# Mutating a nanobody against Isochorismatase

The target is Isochorismatase, with this sequence: MSQGKLIYDIADFYAEIAAILRITTEELAEFESPQEAGVDSVRLLTLSEKWRKRGIDVSFMELAERPGFTAWWELLSARMPVTECEHP

The starting nanobody, numbered sequentially along its chain: QVQLVESGGGLVQAGGSLRLSCAASGYISDDYDYGWFRQAPGKEREGVAAMLTKLGKLLYADSVKGRFTISRDKGKNTVYLQMDSLKPEDTATYYCAAIINFGGPGGEMQWGQGTQVTVSS

The predicted pose of the binder on its target:
């Protein structure tokens, strides 16, 4: 049984991006987009793989064509699984 | 700026093959990544294959894995998509894109104009 995170929220999203860039979430907040903040192909692939392992089925190519943090969060939010383990 | 022109689309029967070409001209960086995307009527555009140049890595959508192959002829500045074992579900307009890894709001993608692929049953 996948014991995934019960709630993956927007704070987790920003924290994960900040971590892969090795900056703080305060520093990340200064940028308009993940790409402007320094998310390159290597980091983008890593993020997409991490999110897919969490059950959020987003791809490198879907993220690459979307502008900014808001579009990324909307995509992730739409792909989040409903886990039946949360509601026994 | 890089300019991309796709060719090689057409009508083909299910089980057949097509090879799409994406000729690049203008400013071309060895650091660009390349991708093929497709959009069927009434559907969102989806990524099909990508070539991550710095990583030396090829990515494929699960729906085309094992059937499609992305490749590049650096001498001709051309990226290819070999499509084998085609299915009616592969019917779409196919776009080539250069994925530019420099900063700038909204991500940096340069797109071709698209080529139609129609797979009949």
């Amino acid at each position: 049984m996948s014991q995934g995170k019960l709630i993956y929220d927007i704070a987790d999203f920003y924290a994960e991006i900040a971590a892969i860039l090795r900056i703080t979430t305060e520093e990340l907040a200064e940028f308009e987009s993940p790409q402007e903040a320094g998310v390159d192909s290597v980091r983008l692939l890593t993020l997409s793989e991490k999110w897919r392992k969490r059950g959020i089925d987003v791809s490198f190519m879907e993220l690459a064509e979307r502008p900014g943090f808001t579009a990324w969060w909307e995509l992730l939010s739409a792909r989040m699984p409903v886990t039946e383990c949360e509601h026994p | 700026q890089v300019q991309l022109v796709e060719s090689g689309g057409g009508l083909v029967q299910a089980g057949g093959s097509l090879r799409l070409s994406c000729a690049a001209s203008g400013y071309i960086s060895d650091d660009y990544d390349y991708g093929w995307f497709r959009q069927a009527p009434g559907k969102e555009r989806e990524g099909v294959a990508a070539m991550l140049t710095k990583l030396g890595k090829l990515l494929y959508a699960d729906s085309v894995k094992g059937r499609f192959t992305i490749s590049r002829d650096k001498g001709k500045n051309t990226v290819y998509l070999q499509m084998d074992s085609l299915k009616p579900e592969d019917t779409a307009t196919y776009y080539c894109a250069a994925i530019i890894n420099f900063g700038g709001p909204g991500g940096e993608m340069q797109w071709g104009q698209g080529t139609q692929v129609t797979v009949s049953s």

All structures and binding effects here are computed predictions, not measurements.

## Step 1: L52->F

Incorporating L52->F is predicted to reduce affinity. L52, in the binder's CDR2 loop, rests against target F60, and with phenylalanine in its place the complex cannot be modelled reliably. The larger, rigid ring may simply not fit. The starting sequence remains the working design.

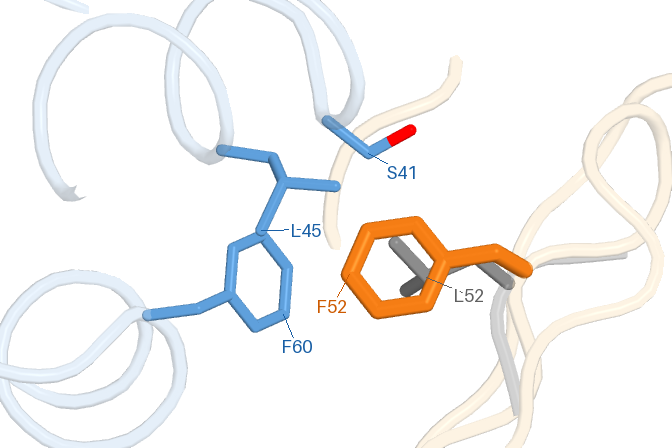
L52->F near target S41, L45 and F60, with the old side chain gray, the new one orange and target residues blue. The close-ups each come from a single predicted structure, whose polar contacts are dashed; the text follows the consensus of the predictions, so the two can differ.

## Step 2: K57->I

In the model, K57->I makes the binder stickier toward the target. This CDR2 lysine lies against target L45, whereas isoleucine only grazes it, so extra contact does not explain the gain. Removing a charge beside a hydrophobic patch may be what helps. I57 joins the working design.

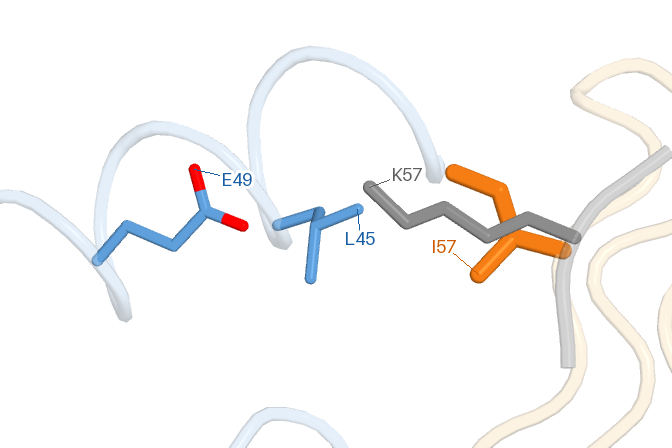
K57->I with target L45 and E49.

## Step 3: G103->I

With G103->I, interaction with the target is expected to be disfavored. Neither residue makes a lasting target contact from this CDR3 position, so the contacts offer no explanation. Perhaps the loop needs a backbone shape that glycine adopts more easily. G103 stays.

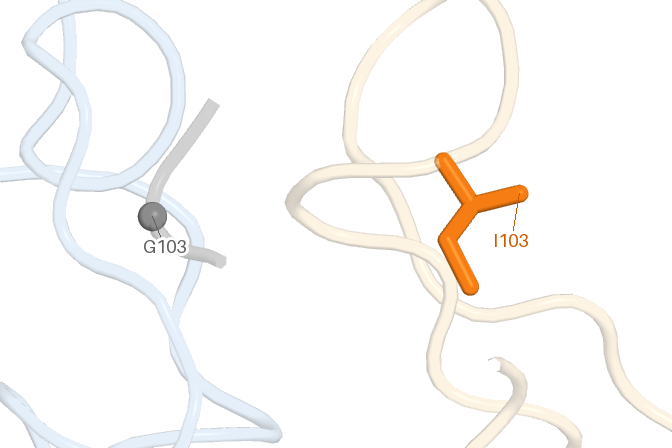
G103->I, with the old binder overlaid on the new pose and no target residue near enough to draw.

## Step 4: G107->M

The predicted effect of G107->M on affinity is beneficial. Glycine at this CDR3 position has no consistent contact, but methionine nestles among target Q35, D40, L44 and A64, and its backbone hydrogen-bonds to the backbone of target V39.

The binder also shifts. Its I99 meets target F60, and its N101 contacts target D40 and hydrogen-bonds to the S41 backbone. In exchange, binder F102 leaves target L44 and A64, and binder M109 leaves target E65. The flexible, nonpolar methionine seems to take over the patch F102 covered and anchor the loop better. M107 is carried forward.

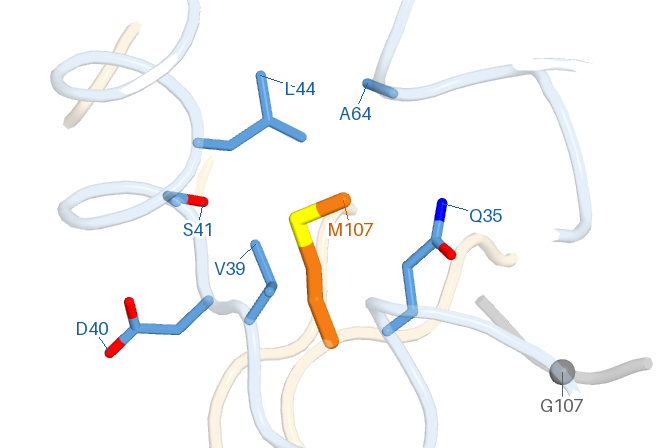
G107->M among target Q35, V39, D40, L44 and A64, with the old binder overlaid on the new pose.

## Step 5: A50->L/P105->R

The A50->L/P105->R variant is expected to bind far less tightly than the working design. In CDR2, leucine touches the same target residues as alanine, F60 and M61, so its bulk finds no new partner. In CDR3, arginine gives up proline's contact with target E36 and only brushes Q35 and G38, while binder M107 loses its backbone bond to target V39. Crowding at 50 or a disturbed CDR3 could be responsible. Neither mutation is kept.

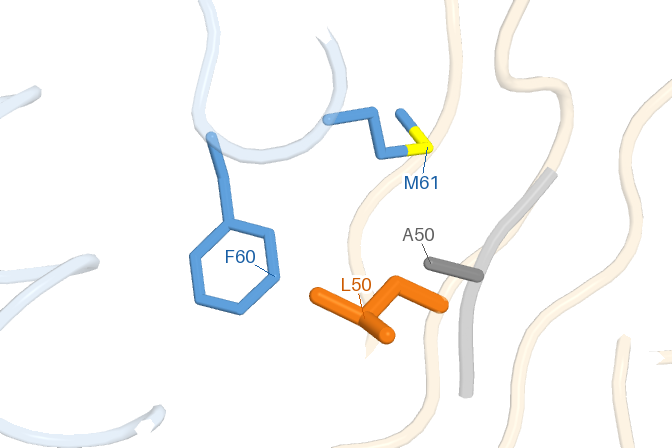
A50->L beside target F60 and M61.

## Step 6: G106->S

The prediction is that G106->S weakens binding. G106, in CDR3, forms a backbone-to-backbone hydrogen bond with target Q35, while serine makes only a glancing contact with target P67. The binder shifts, bringing its L59 onto target L45 and its M109 onto E65, but pulling its I99 off target F60 and its M107 off V39 and D40. Even a small side chain may keep the two backbones from pairing, and G106 stays.

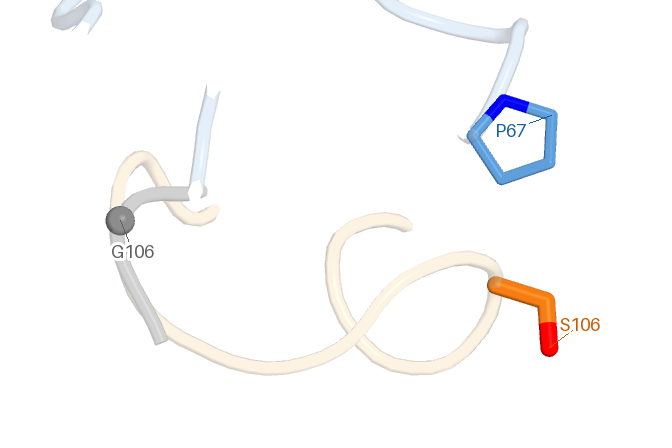
G106->S near target P67, with the old binder overlaid on the new pose.

## Step 7: G106->E/M107->H

Incorporating G106->E/M107->H is predicted to reduce affinity sharply. Glutamate finds no stable partner, histidine retains only target Q35, and both CDR3 positions lose their backbone hydrogen bonds. Binder L52 and F102 pick up contacts, but binder D33, I99 and N101 lose theirs with target S41, F60 and D40, respectively. The more polar pair appears to unseat the loop, though the blame cannot be divided between them. Both are dropped.

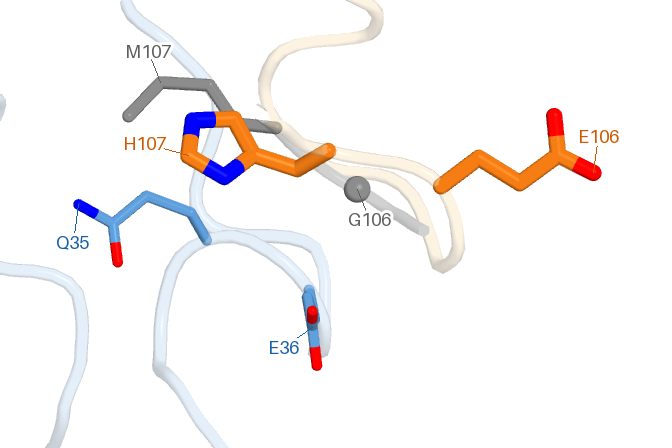
G106->E/M107->H near target Q35 and E36, with the old binder overlaid on the new pose.

## Step 8: L55->R

As modelled, L55->R leaves the binder about as sticky as before. This CDR2 leucine skims target V42 and L45, and arginine settles against V42, plausibly using its hydrocarbon stem. Binder I57 and L59 close in on target L45, but binder M107 loses its bond to target V39. The gains and the loss may cancel, and the working design keeps L55.

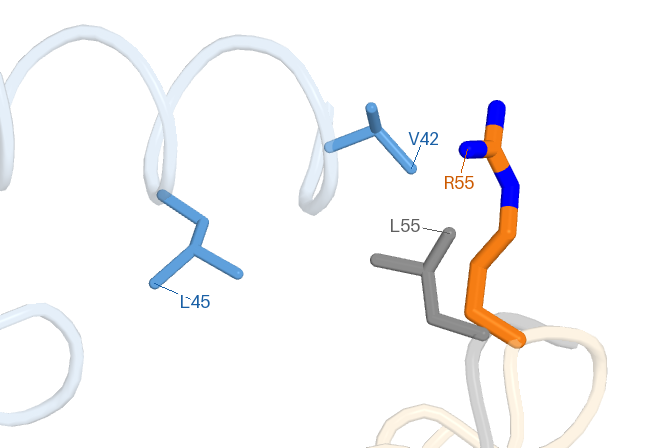
L55->R with target V42 and L45.

## Step 9: D33->M

With D33->M, the predicted interaction is strongly disfavored. D33, in CDR1, hydrogen-bonds to target S41, and the methionine variant yields no trustworthy binding arrangement. Methionine is a poor substitute for a carboxylate as a hydrogen-bond acceptor, which suggests this polar link helps position the binder. D33 is retained.

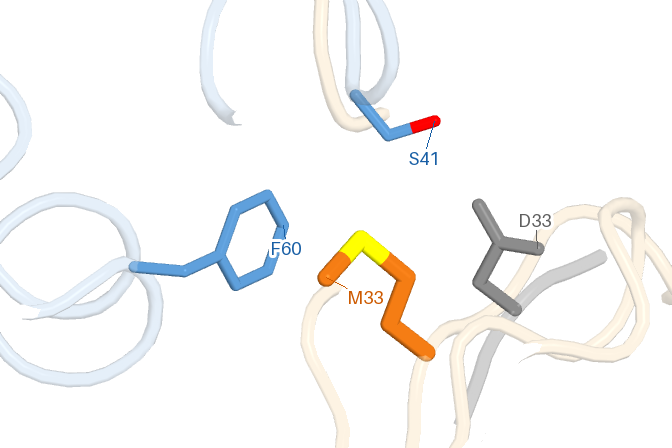
D33->M near target S41 and F60.

## Step 10: L59->Q

Essentially no effect on affinity is expected from L59->Q. The CDR2 leucine sits against target F60, whereas glutamine makes light contact with L45, F60 and M61. Binder I57 meanwhile gains a firmer contact with target L45, which may compensate for the looser fit. The working design keeps L59.

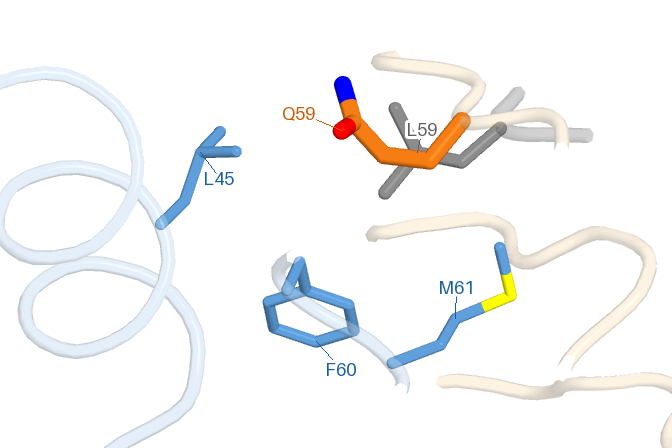
L59->Q beside target L45, F60 and M61.

## Step 11: D33->E

Taken alone, D33->E is predicted to bind far less tightly than the working design. Aspartate's hydrogen bond to target S41 gives way to a complex too uncertain to interpret. Glutamate keeps the charge but is one carbon longer. Together with the methionine result, this suggests that the CDR1 site needs both a good acceptor and a short reach. D33 stays.

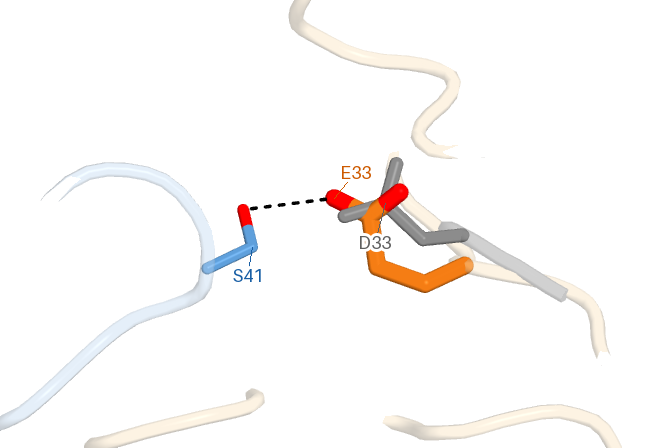
D33->E with target S41.

## Step 12: G106->F

The expectation is that G106->F weakens binding. Glycine's backbone bond to target Q35 disappears, and phenylalanine only grazes Q35 and V39. Binder L59 gains target L45, but binder N101 leaves target D40 and M107 loses its bond to V39. As with serine, a side chain here seems to loosen the neighboring CDR3 contacts. The mutation is set aside.

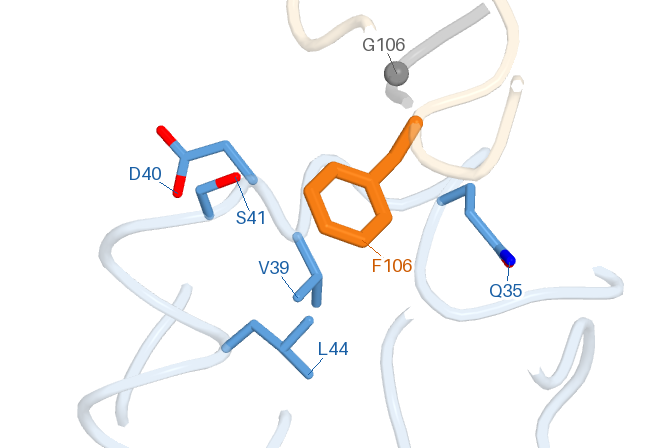
G106->F near target Q35, V39, D40, S41 and L44.

## Step 13: G106->Y

Incorporating G106->Y lowers the computed affinity. Tyrosine does lie against target Q35 and E36, but glycine's hydrogen bond is gone, and the changes at binder L59, N101 and M107 repeat those seen with phenylalanine. Side-chain contact apparently cannot repay the lost backbone pairing. G106 remains.

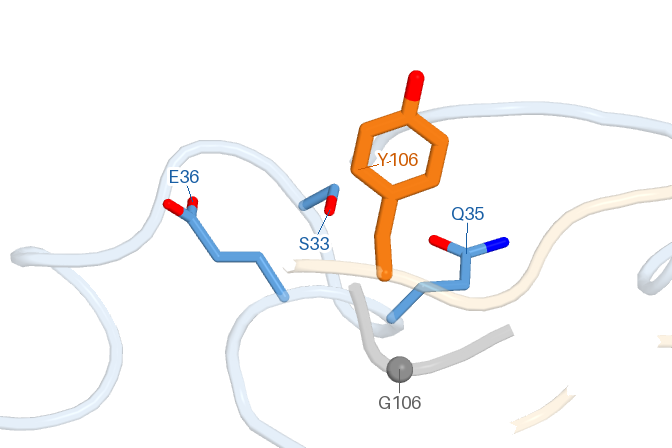
G106->Y near target S33, Q35 and E36.

## Step 14: L55->I/P105->G

In the model, L55->I/P105->G makes the binder much stickier. In CDR2, isoleucine turns a faint contact with target V42 into a solid one, and nearby L59 gains target L45. In CDR3, glycine gives up proline's contact with target E36 and just brushes G38, while binder G106 now hydrogen-bonds to the G38 backbone. Binder N101 loses its contact with target D40.

Isoleucine's branching may suit V42, and removing proline's ring may let the loop settle against the target, but neither mutation is tested alone. Both enter the working design.

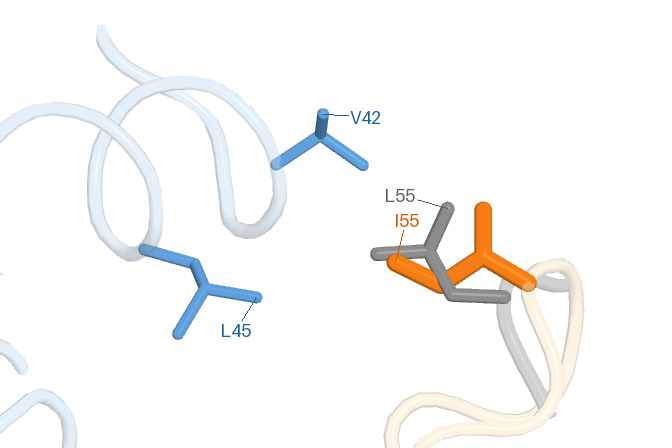
L55->I with target V42 and L45.

## Step 15: L52->I/I57->P

With L52->I/I57->P, interaction with the target is predicted to be disfavored. Binder position 52 still contacts target L45 and F60, and position 57 still skims L45, so the contacts do not account for the drop. Proline might strain the CDR2 backbone, or isoleucine might fit less snugly at 52. Neither is adopted.

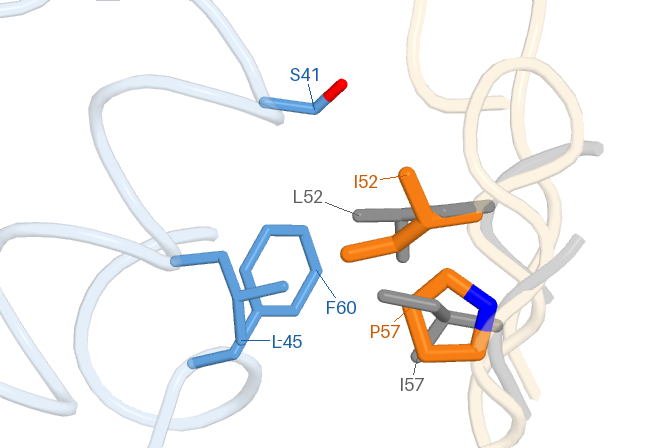
L52->I/I57->P near target S41, L45 and F60.

## Step 16: L52->K

The expected effect of L52->K on affinity is strongly detrimental. Leucine lies against target L45 and F60, while the lysine variant cannot be placed with any certainty. Burying a charge on that hydrophobic surface is probably costly. Since phenylalanine also fares poorly, this site seems to select for shape as well as nonpolar character. L52 stays.

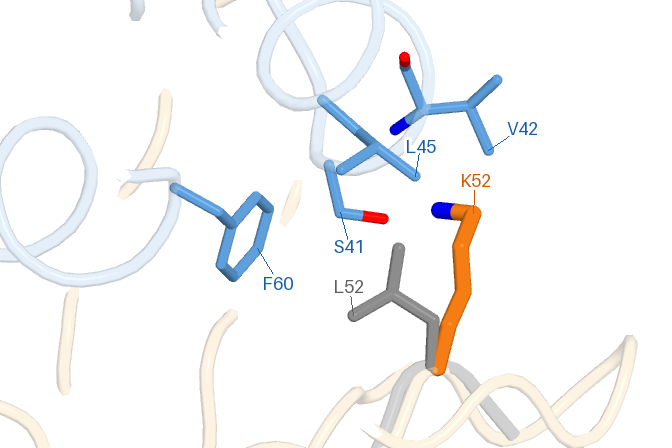
L52->K overlaid on the earlier design's pose, with target S41, V42, L45 and F60.

## Step 17: G106->R

On its own, G106->R is predicted to bind far less tightly than the working design. Arginine reaches target E36, but glycine's backbone bond to target G38 is lost. Even with an oppositely charged neighbor, a side chain seems a poor trade for close backbone contact in CDR3. The mutation is dropped.

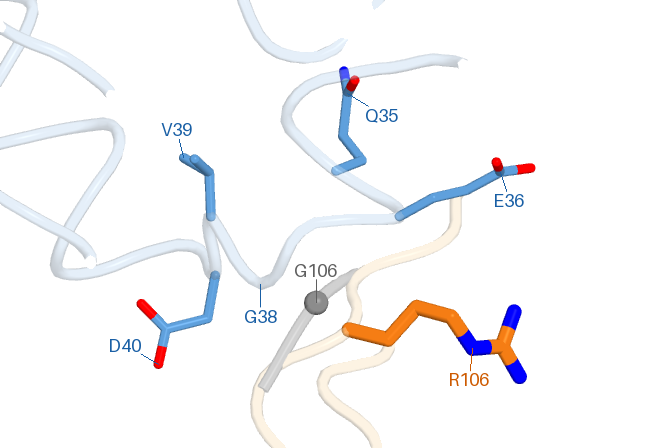
G106->R near target Q35, E36, G38, V39 and D40.

## Step 18: L59->N/G106->W

The prediction is that L59->N/G106->W greatly weakens binding. Beforehand, binder L59 covers target L45 and F60, and binder G106 bonds to target G38. Afterward, no dependable complex emerges. Trouble from tryptophan would match the other results at 106, but the short, polar asparagine may contribute too. The working design is unchanged.

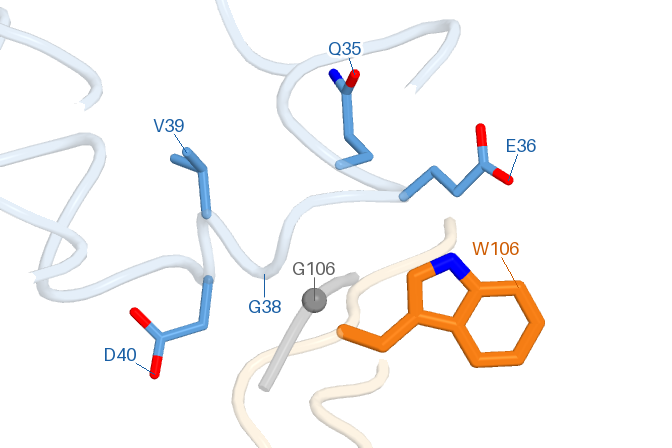
G106->W near target Q35, E36, G38, V39 and D40.

## The final design

The best design carries L55->I/K57->I/P105->G/G107->M. It is predicted to bind far better than the starting nanobody, and its interface is modelled with confidence.

Its sequence is: QVQLVESGGGLVQAGGSLRLSCAASGYISDDYDYGWFRQAPGKEREGVAAMLTKIGILLYADSVKGRFTISRDKGKNTVYLQMDSLKPEDTATYYCAAIINFGGGGMEMQWGQGTQVTVSS

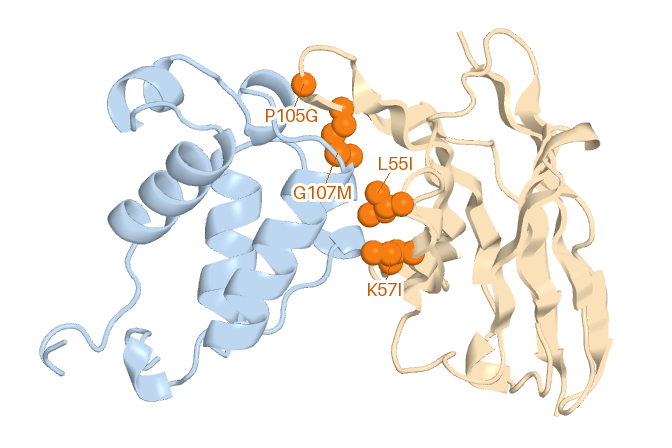
The whole final complex, with the target pale blue, the binder pale orange and side chains that differ from the start as orange spheres.

## What this target wants from a binder

The predictions favor small and medium nonpolar side chains over the target's helical patch of V42, L45, F60 and M61. Binder A50, L52, I55, L59 and I99 supply them. Position 52 does best with leucine, and 57 prefers isoleucine to lysine. Positions 55 and 59 look more forgiving, having tolerated arginine and glutamine, respectively.

They also favor a CDR3 that pairs backbone to backbone with the target's loop, binder G106 with G38 and binder M107 with V39. That calls for glycine at 106 and a flexible, nonpolar side chain at 107, where methionine reaches target Q35, D40, L44 and A64. Glycine at 105 is favored in combination with I55.

Among the polar contacts, binder D33 and N101 hydrogen-bond to target S41, and the short aspartate appears especially important. The binder's framework adds salt bridges from E44 to target R66 and from R45 to target E65, with binder F37 against M61 and E65 and binder W111 against E65, although no step tests these positions.

The changes to avoid, on these predictions, are any side chain at binder position 106, isoleucine at 103, a ring or a charge at 52, and a longer residue at 33, even one that keeps the negative charge.